Scientist: A phenylalanine near the end of the target chain draws several binder side chains around it. The target is a Streptomyces sigma-70 family RNA polymerase sigma factor, or a domain of one, and the binder is a nanobody, numbered sequentially.

Target: MRRARISDIRIGFEAFCEANREPYVRYAEKWIDDLAEARRCVEAVFDALEPRWVSVLGTQSPAARVWKDLRAEAAHRTPDVGSPAGKFHAVLRDDQADIVLLHHDLRLPLERAARLMGLDRPIAQALLRGAERDLSERFEA

Starting nanobody: QVQLQESGGGLVQPGGSLRLSCAASGTGYDLALMGWYRQAPGKERELVASILSPDLIKYAESVEGRFTISRDNVKNTLYLQMNSLKPEDTAMYYCRDFLDDSWGQGTQVTVSS

Predicted starting complex, target first:
């Protein structure tokens, strides 16, 4: 019983990492502009996540928690605002910048971007519309 | 720091077409928020078109249906295809990279009537 529960937890962690690795790397590349370093960024996030996986599963949105860790790690590996991601984060709130990058730059369907960020679909749609409006209004000067 | 250079302006008859280009150098993005503005003599500069992605393009009402903005990320070049030109379109046209707040020097478009 206890041994089977530990095995299920490890299988769940490995499945989460496998499902998210590719899109996480694509996102990290918008900060880092170096595929190998972007891969190391994502693996560092997963390495730090592994010992905390059970605690993270107890949160309301595990994907949202891991997403925040990914953003922080990618930004930390980026020396200034010269990257595409850094430039959008300088003019938009972090969640707004992320959903714009995922949907408009990486061309992910809104539903997939929402799942990566740990957002419900209606919340993700409102966030995206607000970001698009904010960008449009800034250029109407 | 992005440097922008417009080209493609000139003199054209009403109903004619022109294609403006804006070559960007200095920083390379896969994605940039860019736009075309114009300023006619005695008037304030106005936004003509802006682009973030093929799915997020905005046009001024006065040019919608006649002008098309596009971007070639490989060449780092922004385009404005202007069709069905009218004398009211006569202006100096500028491209802008909004995130760097960079402007080109402008290219003159004159539509004679």

Colleague: That is the target's Phe139, on a largely helical surface with Lys87, Phe88 and His104. All structures and outcomes here are computed, with no experimental confirmation. Substituted residues are the binder's, and the partners they touch are the target's.

Scientist: The first step pairs Leu33Ile in CDR1 with Pro54Thr in CDR2. Leu33 contacts Leu135 and Phe139, while Pro54 grazes Arg107. What happens to binding?

Colleague: Predicted binding is essentially unaltered, so the starting design stays. Ile33 adds Phe88 and Thr54 hydrogen-bonds to Arg107, without evident benefit.

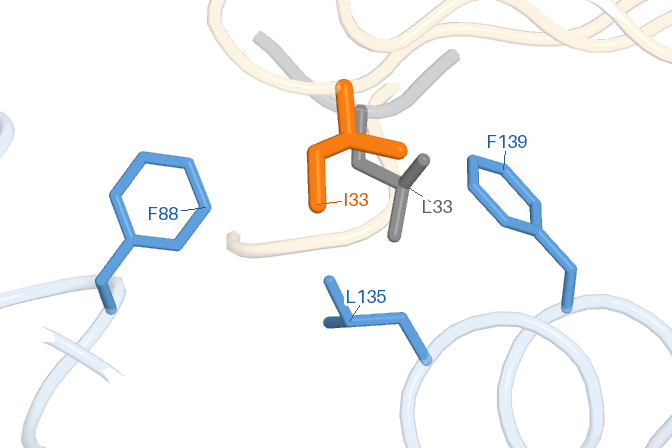
Leu33Ile near Phe88, Leu135 and Phe139, with the old side chain gray, the new one orange and target residues blue. The close-ups each come from a single predicted structure, whose polar contacts are dashed; a bond that most other predictions lack is treated as absent in the text.

Scientist: Would Leu33Asn with Lys58Ser be preferred? Leu33 has those same partners, and Lys58 in CDR2 brushes Ser136 and Glu140.

Colleague: No, the starting design is predicted to bind better. The variant has no reliable placement. A polar amide may suit that hydrophobic patch poorly, though either substitution could be responsible.

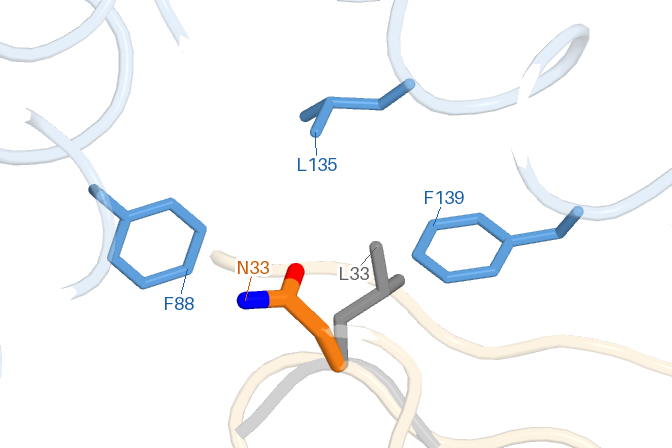
Leu33Asn laid onto the earlier pose, beside Phe88, Leu135 and Phe139.

Scientist: Take Leu31Tyr, Leu99Tyr and Asp100Ala. Leu31 has no steady partner; in CDR3, Leu99 touches Lys87 and Phe88, and Asp100 salt-bridges Lys87. Does binding hold?

Colleague: It falls short in the prediction, with an uncertain pose. Removing a charge pair while enlarging its neighbor could disrupt the fit around Lys87.

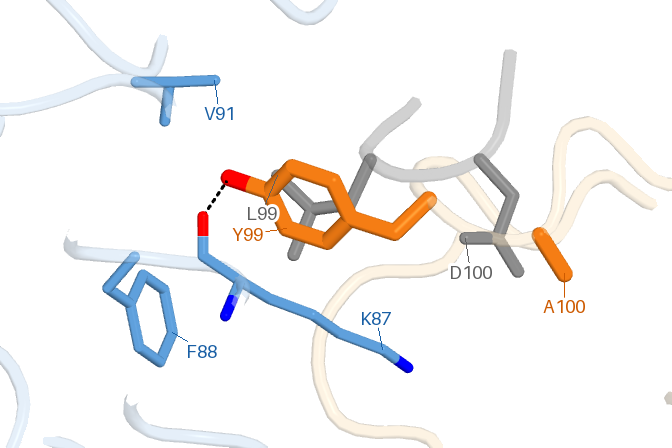
Leu99Tyr and Asp100Ala near Lys87, Phe88 and Val91.

Scientist: What does Leu56Phe do? This CDR2 leucine rests against His104 and Glu132.

Colleague: It greatly enhances predicted binding and becomes the best design so far. Phe56 keeps both partners and reaches Leu135 and Phe139, so the broader ring probably covers more nonpolar surface.

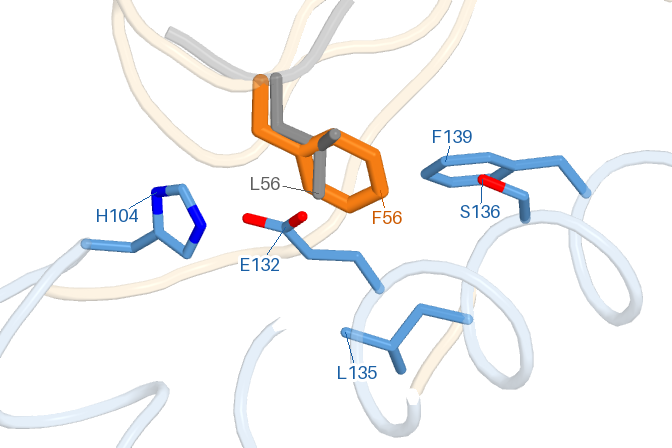
Leu56Phe among His104, Glu132, Leu135, Ser136 and Phe139.

Scientist: Would Leu52Ser with Phe98Lys be preferred? Leu52 in CDR2 contacts Phe88 and His104, and Phe98 in CDR3 meets Phe139.

Colleague: No, the best design so far is predicted to bind far better. The variant cannot be placed with confidence, plausibly because two hydrophobic contacts to aromatic rings are given up together.

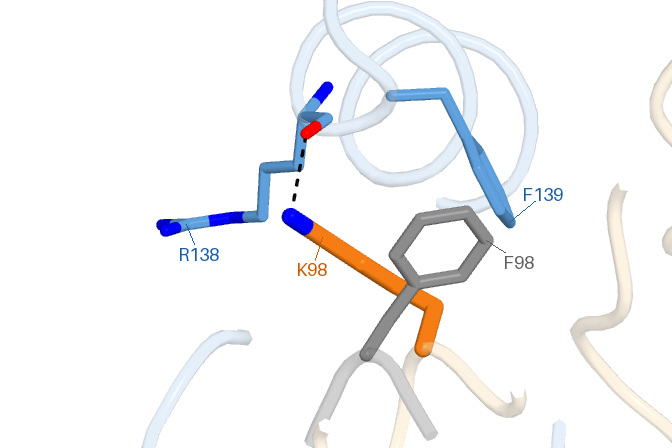
Phe98Lys beside Arg138 and Phe139.

Scientist: How does Tyr29Phe with Phe98Val compare? Tyr29 in CDR1 now lacks a steady partner, and Phe98 lies against Phe139.

Colleague: It exceeds the best design so far in predicted binding, and both substitutions carry forward. Phe29 also lacks a steady partner, Val98 touches Arg138 and Phe139, and Phe56 loses Phe139. A smaller hydrophobe may fit better at 98, but its effect isn't isolated.

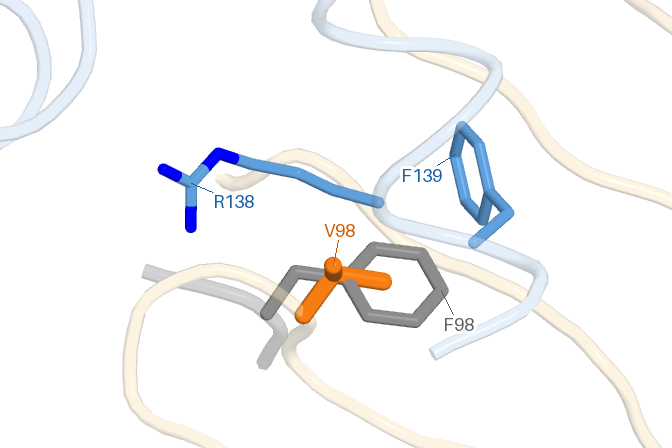
Phe98Val beside Arg138 and Phe139.

Scientist: What follows from Asp30His with Ile51Phe? Asp30 skims the target's Lys30 and Asp105, and Ile51 hardly reaches Phe139.

Colleague: Predicted binding is about the same, so neither is kept. His30 meets Pro84, Phe51 remains marginal and Phe56 loses Leu135, changes that may offset one another.

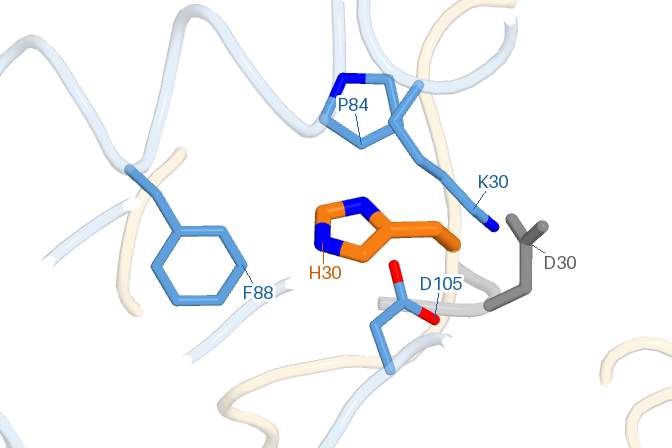
Asp30His near the target's Lys30, Pro84, Phe88 and Asp105.

Scientist: Would Asp55Tyr be an advantage? Asp55 in CDR2 forms a salt bridge with Arg107.

Colleague: No, the aspartate version is predicted to bind better. Tyr55 lies against His103 and Arg107, which in this pose apparently doesn't repay the lost charge pair.

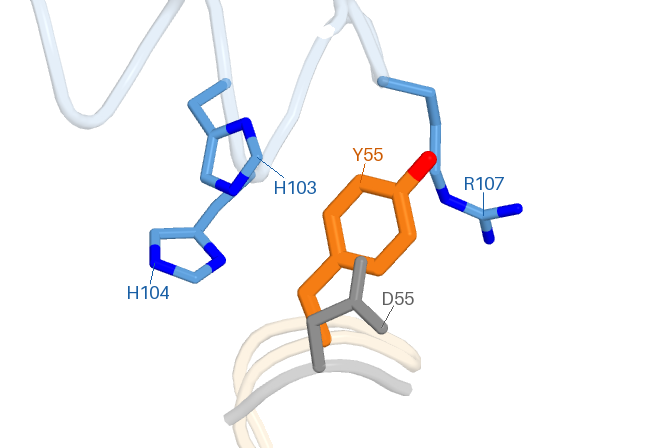
Asp55Tyr near His103, His104 and Arg107.

Scientist: Does Ser53Thr retain binding? Ser53 in CDR2 sits against His104 and hydrogen-bonds to it.

Colleague: It falls far short in the prediction. Thr53 still touches His104 but loses the hydrogen bond. With these neighbors, the added methyl may turn the hydroxyl away.

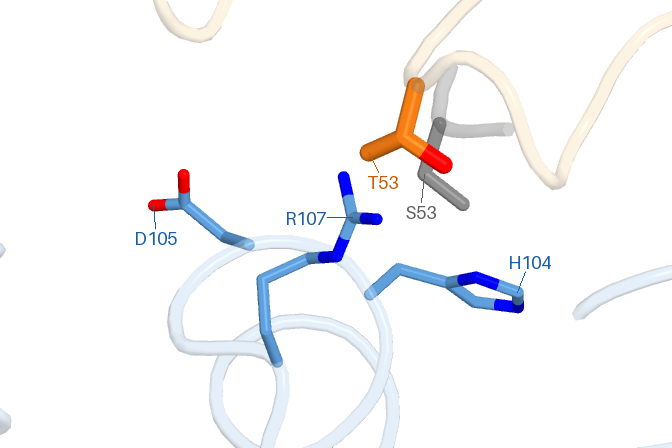
Ser53Thr near His104, Asp105 and Arg107.

Scientist: Consider Ser53Leu, Phe56Lys and Val98Asn together. Ser53 bonds to His104; Phe56 covers His104, Glu132 and Leu135; Val98 touches Arg138 and Phe139. What is the consequence?

Colleague: Predicted binding is greatly reduced, and the pose shifts. Leu53 finds partners including Phe88 and Val100, Lys56 keeps only Glu132, and Asn98 touches Phe139 and makes a backbone hydrogen bond to Arg138. The new contacts seemingly cannot replace the His104 hydrogen bond, the ring at 56 and Asp55's salt bridge, all lost.

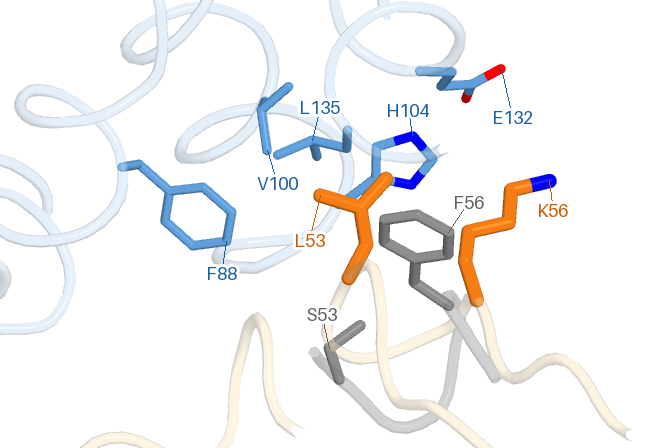
Ser53Leu and Phe56Lys near Phe88, Val100, His104, Glu132 and Leu135, with the old binder laid onto the new pose.

Scientist: Would Ser50Trp with Leu99Val be preferred? Ser50 in CDR2 contacts Phe139, and Leu99 touches Lys87, Phe88 and Val91.

Colleague: No, the best design so far has stronger predicted binding. Trp50 meets Ser136 and Glu140 instead, and Val99 trades Lys87 for Phe139. The binder's framework residues Tyr37 and Leu47 lose their hold on Phe139, perhaps crowded out by the tryptophan.

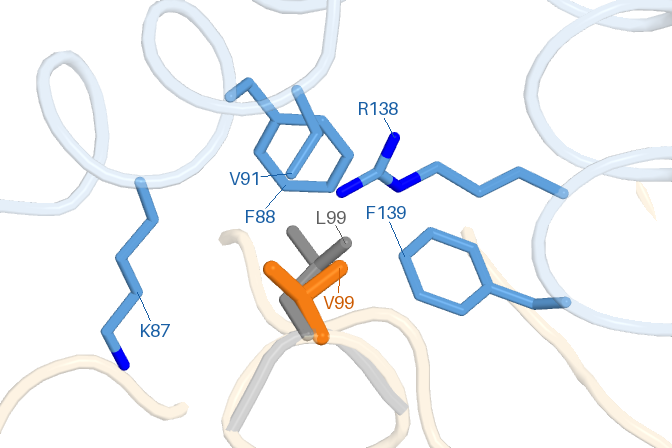
Leu99Val near Lys87, Phe88, Val91, Arg138 and Phe139.

Scientist: Where does Phe56Gln stand? The ring currently covers His104, Glu132 and Leu135.

Colleague: It falls short on predicted binding. Gln56 only grazes His104 and Glu132, supporting the idea that this spot rewards a broad nonpolar face.

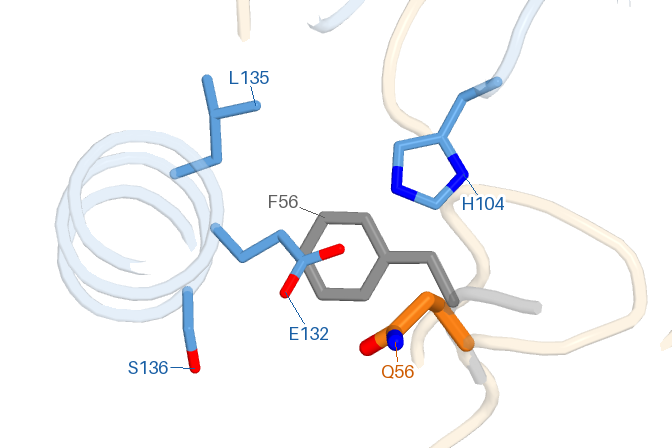
Phe56Gln near His104, Glu132, Leu135 and Ser136.

Scientist: What about Leu33Ile alone, with Leu33 still against Leu135 and Phe139?

Colleague: Predicted binding hardly changes, so leucine stays. Ile33 again adds Phe88, and the binder's Phe56 and Lys58 reach Phe139. Either hydrophobe seems to serve.

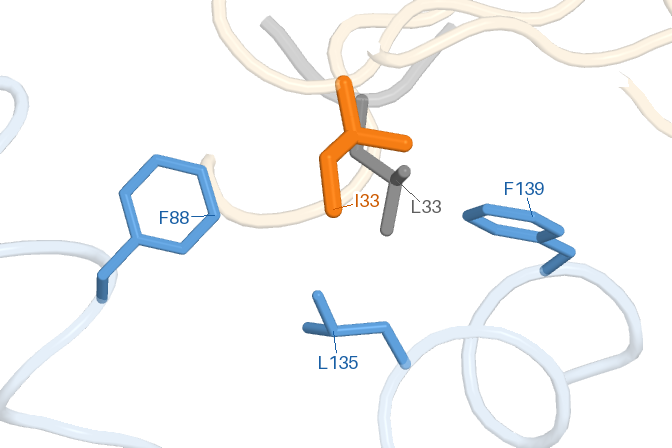
Leu33Ile beside Phe88, Leu135 and Phe139.

Scientist: Would Leu52Val, Ser53Thr and Val98Leu together be preferred? Leu52 touches Phe88 and His104, Ser53 bonds to His104, and Val98 contacts Arg138 and Phe139.

Colleague: Yes, the variant is predicted to bind better, and all three carry forward. In a shifted pose, Val52 meets Phe88 and Leu135, Leu98 keeps both partners, and Thr53 touches Asp105 and hydrogen-bonds to the His104 backbone. CDR1 gains contacts with Pro84 and Lys87, while the binder's Leu33 leaves Leu135 and Phe139. Threonine alone did badly, so perhaps the smaller neighbor at 52 makes room for it.

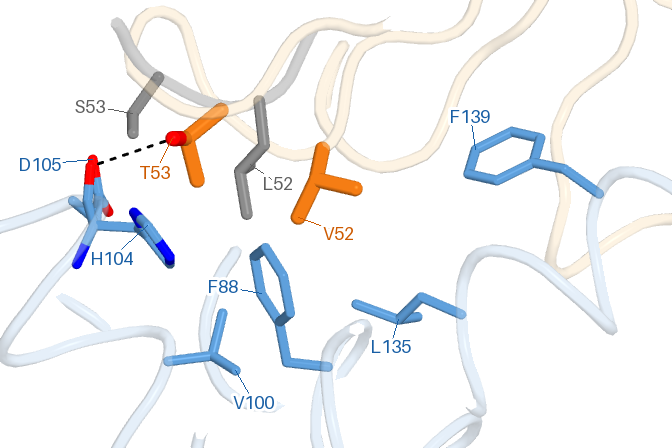
Leu52Val and Ser53Thr near Phe88, Val100, His104, Asp105, Leu135 and Phe139.

Scientist: How do Leu33Gln, Ile51Leu and Lys58Ser fare together? Leu33 now contacts Lys87, Phe88 and Val91, Ile51 brushes Phe139, and Lys58 hydrogen-bonds to Ser136.

Colleague: They fall short in predicted binding. The pose moves, Gln33 touches Phe88 and Leu135, Leu51 stays marginal and Ser58 has no steady partner. The binder's Asp30 loses Pro84, and Ala32 loses Lys87 and Phe88. Polarity at 33 may be the trouble, but both amides tried there came with Lys58Ser.

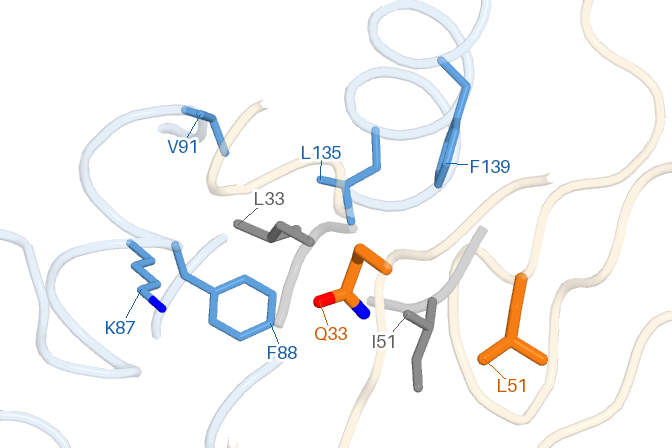
Leu33Gln and Ile51Leu near Lys87, Phe88, Val91, Leu135 and Phe139.

Scientist: What does Asp55Tyr do in this background, where Asp55 both leans on Arg107 and salt-bridges it?

Colleague: It enhances predicted binding and is kept, although the binder's Lys58 loses its bond to Ser136. Tyr55 now lies against Asp105 and Arg107, whereas earlier it met His103 and Arg107. The shifted pose probably gives the ring a better seat.

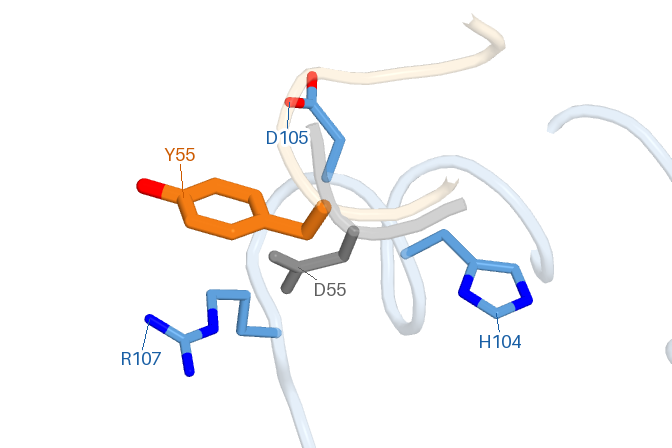
Asp55Tyr beside His104, Asp105 and Arg107.

Scientist: Would Thr53Phe be preferred? Thr53 touches Phe88, His104 and Asp105 and bonds to the His104 backbone.

Colleague: No, threonine is predicted to bind far better. Phe53 only skims Phe88 and Asp105, and the binder's Asp30 and Ala32 lose contacts. The ring has no hydroxyl to offer and is probably too bulky.

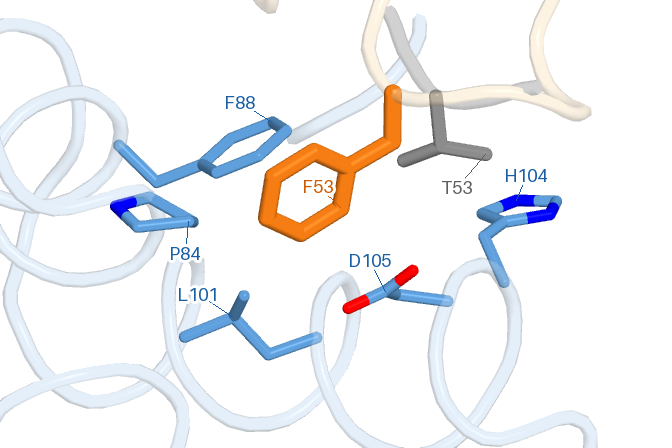
Thr53Phe near Pro84, Phe88, Leu101, His104 and Asp105.

Scientist: Which design is best overall?

Colleague: The one carrying Tyr29Phe, Leu52Val, Ser53Thr, Asp55Tyr, Leu56Phe and Phe98Leu. Its modelled interface is confident, and it is predicted to bind far better than the start.

Final nanobody: QVQLQESGGGLVQPGGSLRLSCAASGTGFDLALMGWYRQAPGKERELVASIVTPYFIKYAESVEGRFTISRDNVKNTLYLQMNSLKPEDTAMYYCRDLLDDSWGQGTQVTVSS

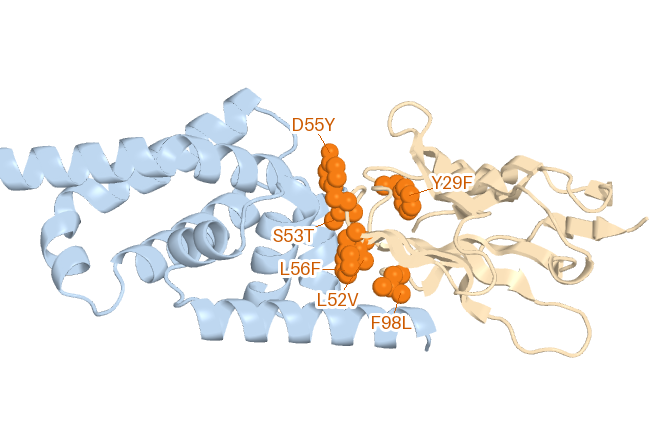
The whole final complex, with the target pale blue, the binder pale orange and side chains that differ from the start as orange spheres.

Scientist: So what does this target want from a binder?

Colleague: The predictions favor enclosing the target's Phe139 with the binder's Leu47, Ser50 and an aliphatic residue at 98, while Tyr37 and Arg96 hydrogen-bond to its backbone. They favor hydrophobic side chains at binder positions 33, 52 and 99 over the patch formed by the target's Lys87, Phe88, Val91 and Leu135. Lys87 also takes hydrogen bonds from the CDR1 backbone and a salt bridge from the binder's Asp97.

At the target's His104, they favor phenylalanine at 56 and a small hydroxyl side chain at 53 that can make its hydrogen bond. Threonine at 53 and tyrosine at 55 are favored only in the shifted pose that came with Val52 and Leu98. They disfavor bulk at 53 and glutamine at 56. Less certainly, since those substitutions came in groups, they disfavor tryptophan at 50 and polar replacements at 33, 52 and 98.